Mutations in an antibody Fv designed against a Lachnospiraceae acyl carrier protein

The target is an acyl carrier protein from Lachnospiraceae: MKDVKGTIIKIIAEYLDKEEAEISPTATFSEIGLDSLDIMELVMQMQEELDCKIELSQEITTIDKLVELIEKQ

The starting Fv, numbered sequentially along each chain: VH: QVQLVQSGAEVKKPGASVKVSCKASGYTFTDYLIHWVRQAPGQGLEWVGWISPNLNLQFYAQKFRGRVTMTRDTSISTAYMELSRLRSDDTAVYYCARSVDPDDLLAAGYWGRGTLVTVSS VL: QAVLTQPPSVSGAPGQRVTISCTGSSSNNRRRDDVHWYQQLPGTAPKLLIYGNSNRPSGVPDRFSGSKSGTSASLAITGLQAEDEADYYCQSAGDSGDHAVFGGGTQLTVL

All structures and effects on binding described here come from computation, and none has been measured.

Candidate 1, light R32W, is predicted to be deleterious relative to the starting design. In CDR-L1, light R32 forms salt bridges with target D35 and D38 while resting against target L37. Tryptophan keeps the contact with the leucine but has no charge to offer the aspartates. The lost salt bridges are the likely cost, and a large aromatic surface does not appear to make up for them. The arginine stays.

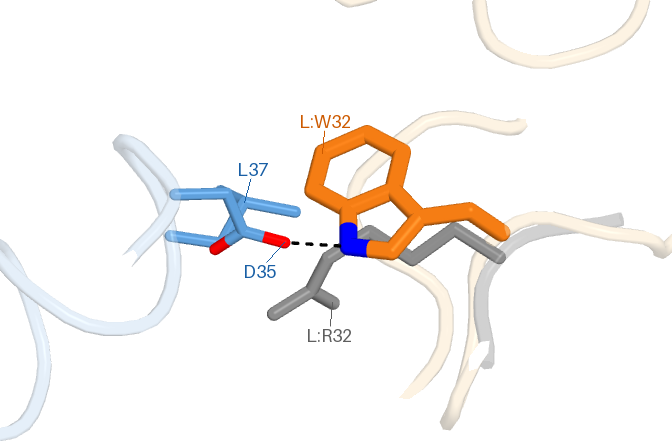
Light R32W near target D35 and L37, with the old binder laid onto the new pose; in the close-ups the old side chain is gray, the new one orange and target residues blue. Only one of the repeated predictions is pictured each time, with dashes for its possible hydrogen bonds; only those that persist from model to model count as bonds in the text.

Candidate 2 carries heavy F59Q in CDR-H2, and its predicted effect is neutral. The phenylalanine only grazes target S36, whereas the glutamine sits against that serine and hydrogen-bonds to it. A new hydrogen bond need not be a net gain, because both partners give up bonds to water to form it, and that may be the case here. The mutation is not carried forward.

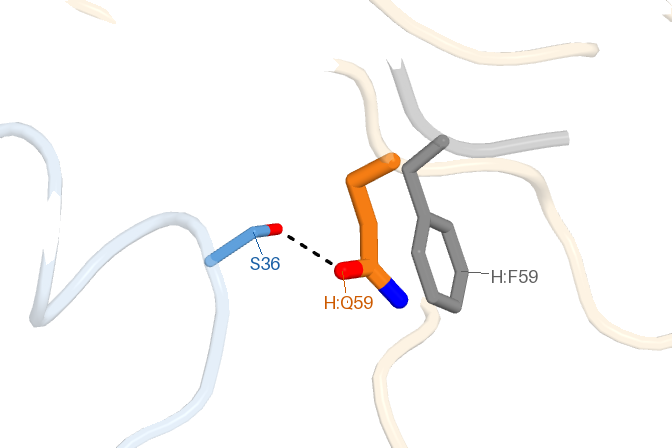
Heavy F59Q beside target S36.

In candidate 3, heavy S52L is predicted to be deleterious. Both serine and leucine at this CDR-H2 position touch target M40, but with leucine present, nearby heavy L57 loses its own contact with the methionine. A hydrophobic side chain looks like a natural partner for methionine, yet this one seems to crowd out a neighbor that was already doing the job. The starting design remains the best so far.

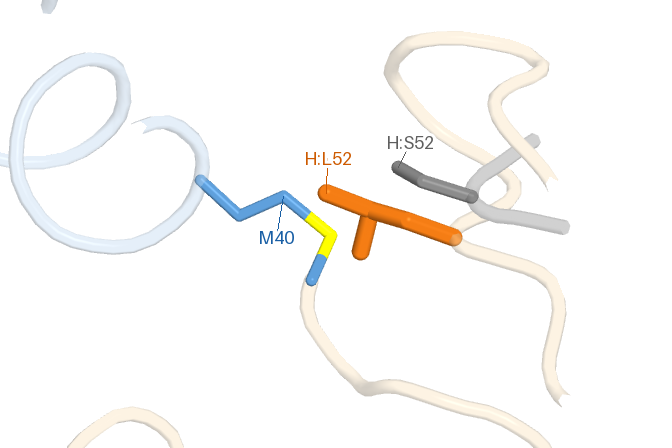
Heavy S52L beside target M40.

Candidate 4 combines heavy N54D + light G97L, a pair predicted to be deleterious. In CDR-H2, heavy N54 hydrogen-bonds to target K53. The aspartate forms a salt bridge and a backbone hydrogen bond with that lysine, and also bonds to target Q47. In CDR-L3, light G97 brushes target D35 and L37, while the leucine finds no lasting contact. Hydrogen bonds also appear from light R31 to the backbone of target G33, from light R32 to target Y15, and from light H99 to target S36.

These added contacts do not explain the outcome. The light-chain loop may need the small size or backbone freedom of glycine, but this candidate alone cannot separate the two mutations. Neither is kept.

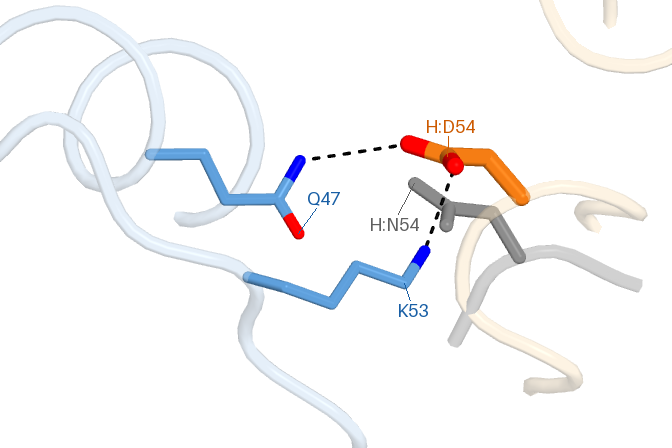
Heavy N54D with target Q47 and K53.

Heavy L105Y, candidate 5, is predicted to be beneficial. The leucine in CDR-H3 contacts only target L37. Tyrosine preserves that contact, extends to target M40 and hydrogen-bonds to target E41. It plausibly suits this stretch of helix because its ring can cover the hydrophobic side chains while its hydroxyl meets the acid beside them. This becomes the best design so far, and heavy Y105 is carried forward.

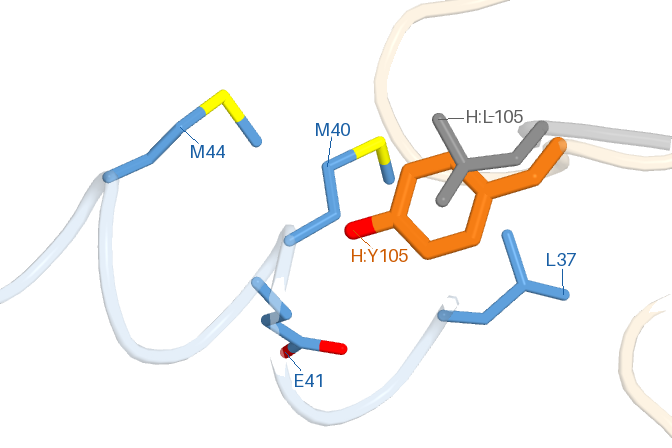
Heavy L105Y with target L37, M40, E41 and M44.

Candidate 6 adds heavy F59L to that design, with a deleterious predicted effect. In this background heavy F59 lies against target S36, and so does the leucine. The differences are elsewhere in CDR-H2: heavy S52 loses contact with target M40, and heavy N54 loses the hydrogen bond to target Q47 and the backbone hydrogen bond with target K53 that it makes in the best design so far. Since glutamine is predicted to be neutral in the starting background, an aromatic ring may not be essential. The branched leucine may instead shift how the loop sits. Phenylalanine is retained.

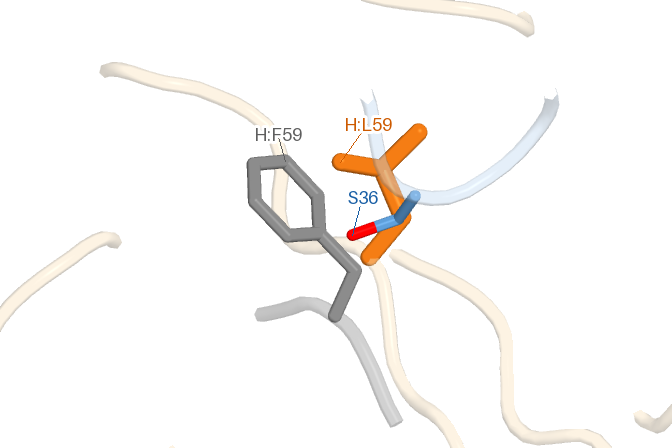
Heavy F59L beside target S36.

For candidate 7, heavy L33E, the prediction is strongly deleterious. The CDR-H1 leucine packs against target M40, whereas glutamate only skims target M40 and M44. The surrounding contacts rearrange. Heavy W50 and F59 pick up target M40, and heavy Y105 reaches target M44, but heavy W50 leaves target S36, heavy L55 leaves target M44, and heavy N54 loses its backbone hydrogen bond with target K53. The likely problem is a charge placed against a hydrophobic patch with no partner to compensate for the water it sheds. The mutation is dropped.

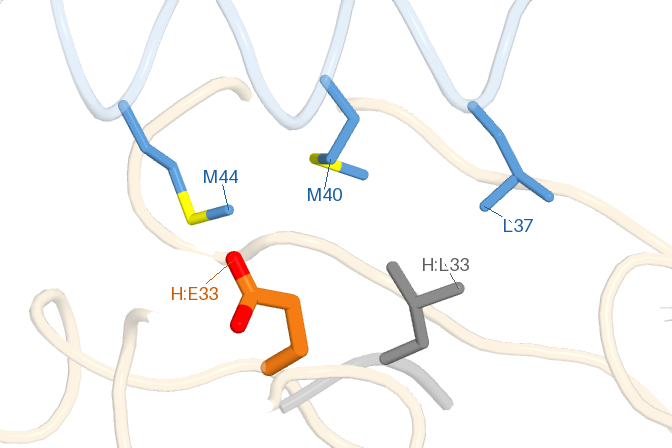
Heavy L33E with target L37, M40 and M44.

Candidate 8 is light R32K, which is predicted to be deleterious. Lysine still touches target L37 but does not reproduce the arginine's salt bridges to target D35 and D38. Across the interface, heavy S52 loses target M40 and heavy N54 loses its hydrogen bonds to target K53. Positive charge alone seems insufficient at light position 32, where the longer reach and broad guanidinium group of arginine may be what lets it engage both aspartates. The best design so far is unchanged.

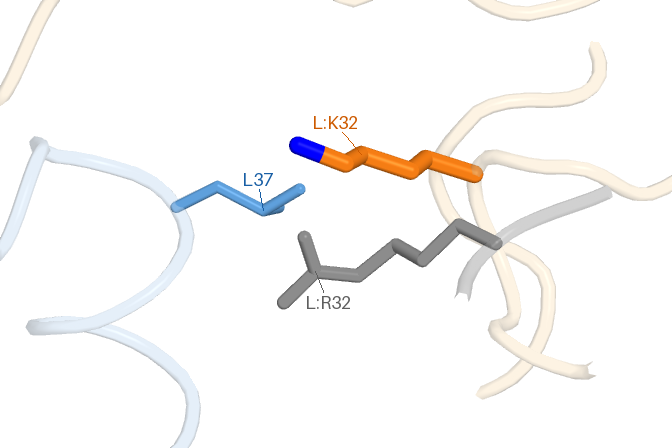
Light R32K near target L37, with the old binder laid onto the new pose.

Candidate 9, heavy L33F, is predicted to be strongly deleterious. Leucine here contacts target M40, but the phenylalanine variant cannot be placed reliably on the target, so there are no new contacts to interpret. One possibility is that the rigid ring does not fit the space. Taken with the glutamate result, this suggests that the position needs both hydrophobic character and roughly the size and shape of leucine, which stays.

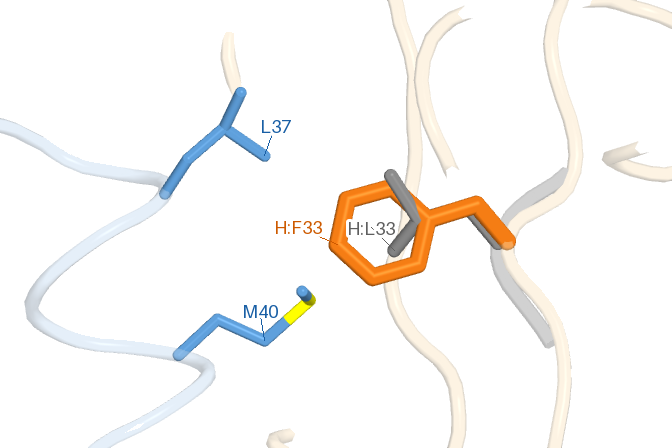
Heavy L33F near target L37 and M40, with the variant laid onto the earlier design's pose.

The pair in candidate 10, heavy L106I + light D98E, is predicted to be deleterious. Heavy L106 in CDR-H3 rests on target L37, which the isoleucine hardly reaches. Light D98 in CDR-L3 lies against target D35, S36 and L37 and hydrogen-bonds to the side chain and backbone of the serine. Glutamate keeps those bonds, and stays close to the like charge of target D35, but loses target L37. Heavy N54 also loses its bond to target Q47. Both mutations reduce packing around the same target leucine, which could explain the result, though their shares are unknown. Both are discarded.

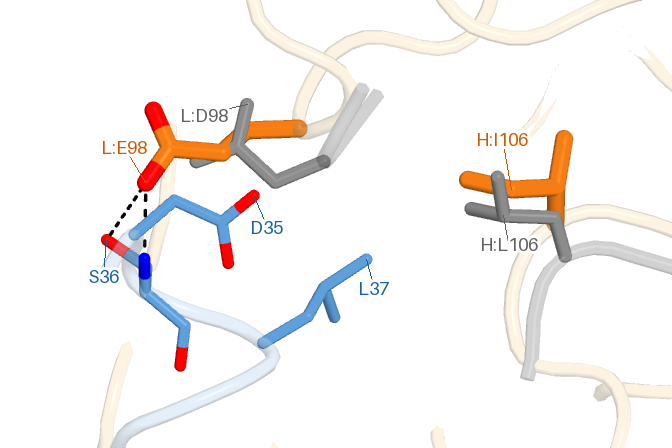
Heavy L106I + light D98E with target D35, S36 and L37.

Candidate 11 makes light R32L + light D98E, and the predicted effect is deleterious. Leucine at light position 32 has no stable contact with the target, so the salt bridges to target D35 and D38 disappear along with the packing against target L37. Light E98 again holds on to target S36 and lets go of target L37. Heavy S52 also loses target M40, and heavy N54 loses hydrogen bonds to target Q47 and K53. The outcome fits the other replacements of light R32, although the glutamate may contribute. Neither mutation is adopted.

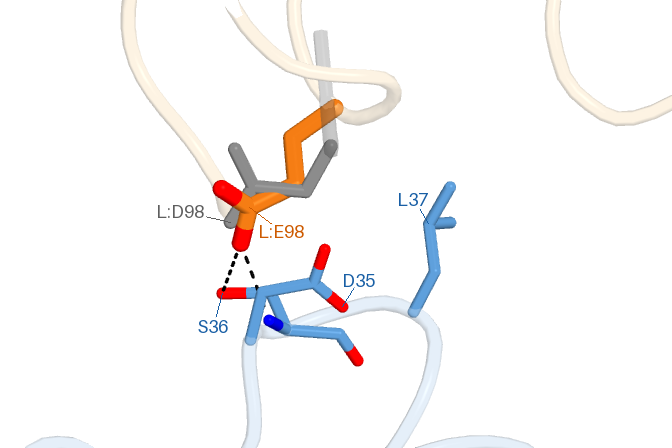
Light D98E with target D35, S36 and L37.

Light H99G, in candidate 12, is predicted to be beneficial. Neither histidine nor glycine at this CDR-L3 position makes a persistent contact with the target, and the only gain is in the other chain, where heavy L57 now meets target I39. Direct contacts therefore offer little explanation. Glycine may relax the loop next to light D98 or let the Fv settle a little differently. The best design so far now carries heavy L105Y + light H99G.

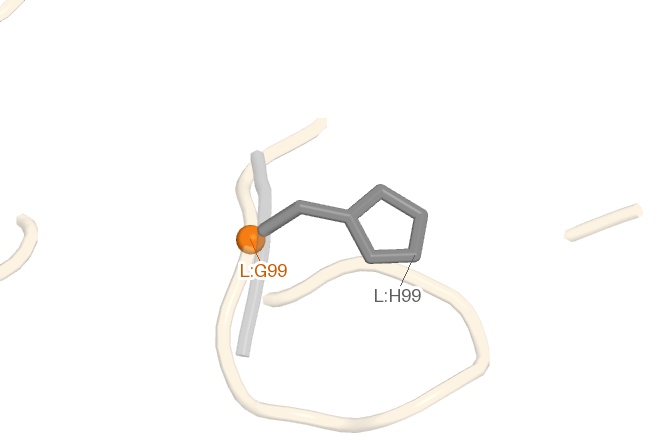
Light H99G, with no target residue close enough to be drawn.

Candidate 13, heavy S52G + light R32S, is predicted to be strongly deleterious. Before mutation, heavy S52 touches target M40, and light R32 pairs with target D35 and D38 and lies along target L37. The variant yields no trustworthy model of the complex. Shortening both side chains plausibly removes support from the hydrophobic and acidic parts of the site at once, but the size of the effect cannot be assigned to either. The pair is not kept.

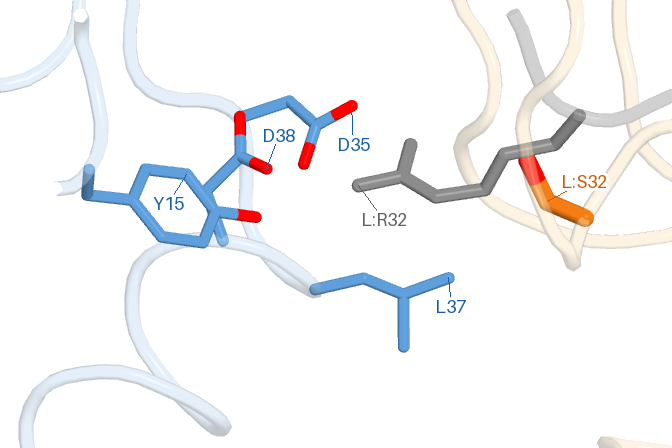
Light R32S near target Y15, D35, L37 and D38, with the variant laid onto the earlier design's pose.

In candidate 14, heavy L57Y + heavy P102K are together predicted to be beneficial. Heavy L57 in CDR-H2 contacts target I39, M40 and L56, and tyrosine keeps these while extending to target S36. At heavy position 102 in CDR-H3, neither proline nor lysine engages the target consistently. Some packing is lost, between heavy L55 and target L56 and between heavy N56 and target E55.

The broader cover of the tyrosine is one possible reason for the gain. The lysine could also help by changing the loop's shape or by adding positive charge opposite an acidic protein, and no candidate tests either mutation alone. Both join the best design so far.

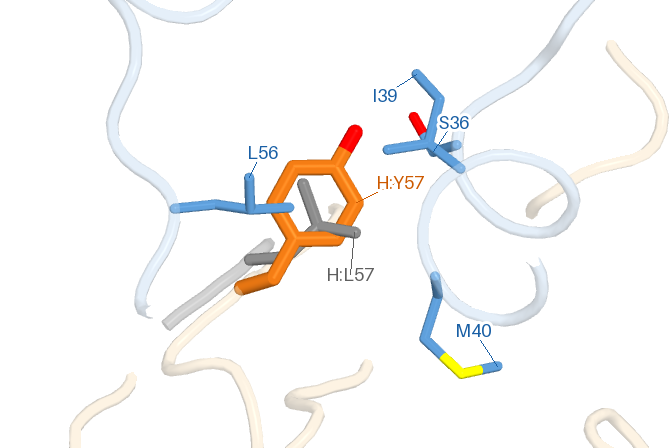
Heavy L57Y with target S36, I39, M40 and L56.

Candidate 15 introduces heavy N54Y + light R31Y, with a strongly deleterious predicted effect. Heavy N54 hydrogen-bonds to target Q47 and K53. Tyrosine keeps a bond to the glutamine, gives up the lysine and lies against target M44, which heavy L55 no longer touches. In CDR-L1, light R31 forms salt bridges with target D35 and D38, while the tyrosine there has no steady partner. Light R30 picks up a salt bridge to target D38, apparently without making good the loss. Removing polar pairings in both chains is the likely cause, though the mutations are not separated. Both are dropped.

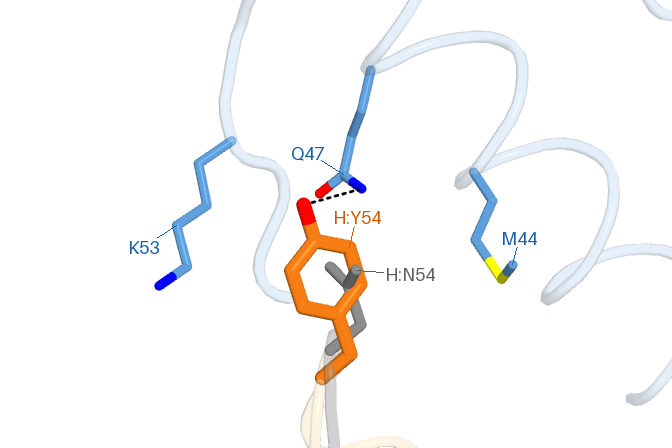
Heavy N54Y with target M44, Q47 and K53.

Candidate 16 is heavy N54D alone, and it is predicted to be neutral. Aspartate retains the hydrogen bond to target Q47 and the backbone hydrogen bond with target K53, and its side chain forms a salt bridge with the lysine. The added attraction may be offset by the cost of partly burying a charge. This result points toward light G97L as the liability in candidate 4, although the backgrounds differ. Asparagine stays.

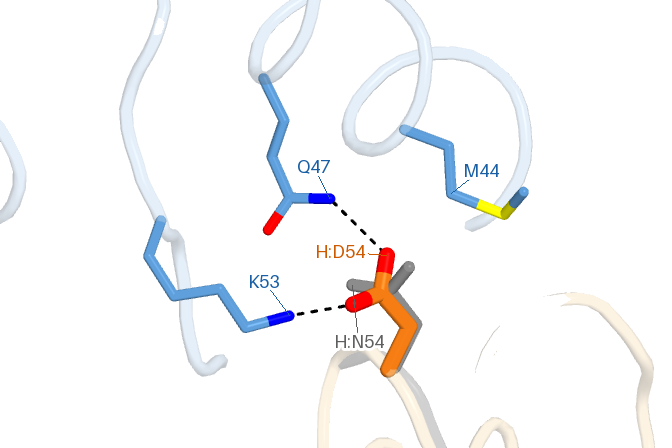
Heavy N54D with target M44, Q47 and K53.

The best design overall is candidate 14, which carries heavy L57Y + heavy P102K + heavy L105Y + light H99G. Together these mutations are predicted to be strongly beneficial relative to the start, and the interface is modelled with confidence.

Its sequence: VH: QVQLVQSGAEVKKPGASVKVSCKASGYTFTDYLIHWVRQAPGQGLEWVGWISPNLNYQFYAQKFRGRVTMTRDTSISTAYMELSRLRSDDTAVYYCARSVDKDDYLAAGYWGRGTLVTVSS VL: QAVLTQPPSVSGAPGQRVTISCTGSSSNNRRRDDVHWYQQLPGTAPKLLIYGNSNRPSGVPDRFSGSKSGTSASLAITGLQAEDEADYYCQSAGDSGDGAVFGGGTQLTVL

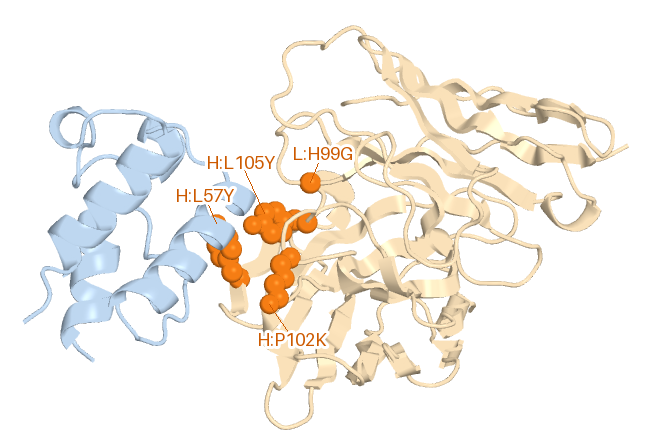
The whole final complex, with the target in pale blue, the binder in pale orange and the side chains that differ from the start as orange spheres.

The predictions favor a binder that covers target L37 and M40 with closely fitted hydrophobic side chains. Heavy W50 and L106 meet the leucine, heavy L33, L55 and Y57 meet the methionine, and heavy Y105 spans both while bonding to target E41. Tyrosine is favored at heavy 105, and at heavy 57 in the company of heavy K102. Away from direct contact, glycine is favored over histidine at light 99.

Around that center, the predictions favor matched polar partners. Arginines at light 31 and 32 pair with target D35 and D38, with the clearest evidence for light R32. Light D98 hydrogen-bonds to target S36, and either asparagine or aspartate at heavy 54 serves target Q47 and K53. The salt bridge from heavy framework R72 to target E55 and the backbone hydrogen bond between heavy L55 and target L56 appear in both the starting and final designs, though neither binder position is tested.

The predictions disfavor replacing light R32, even with lysine, putting an acid or an aromatic ring at heavy 33, and placing leucine at heavy 52 or 59. They also disfavor the combinations that loosen packing around target L37, however conservative the mutations look, and they give no reason to keep a mutation solely because it adds a hydrogen bond or salt bridge.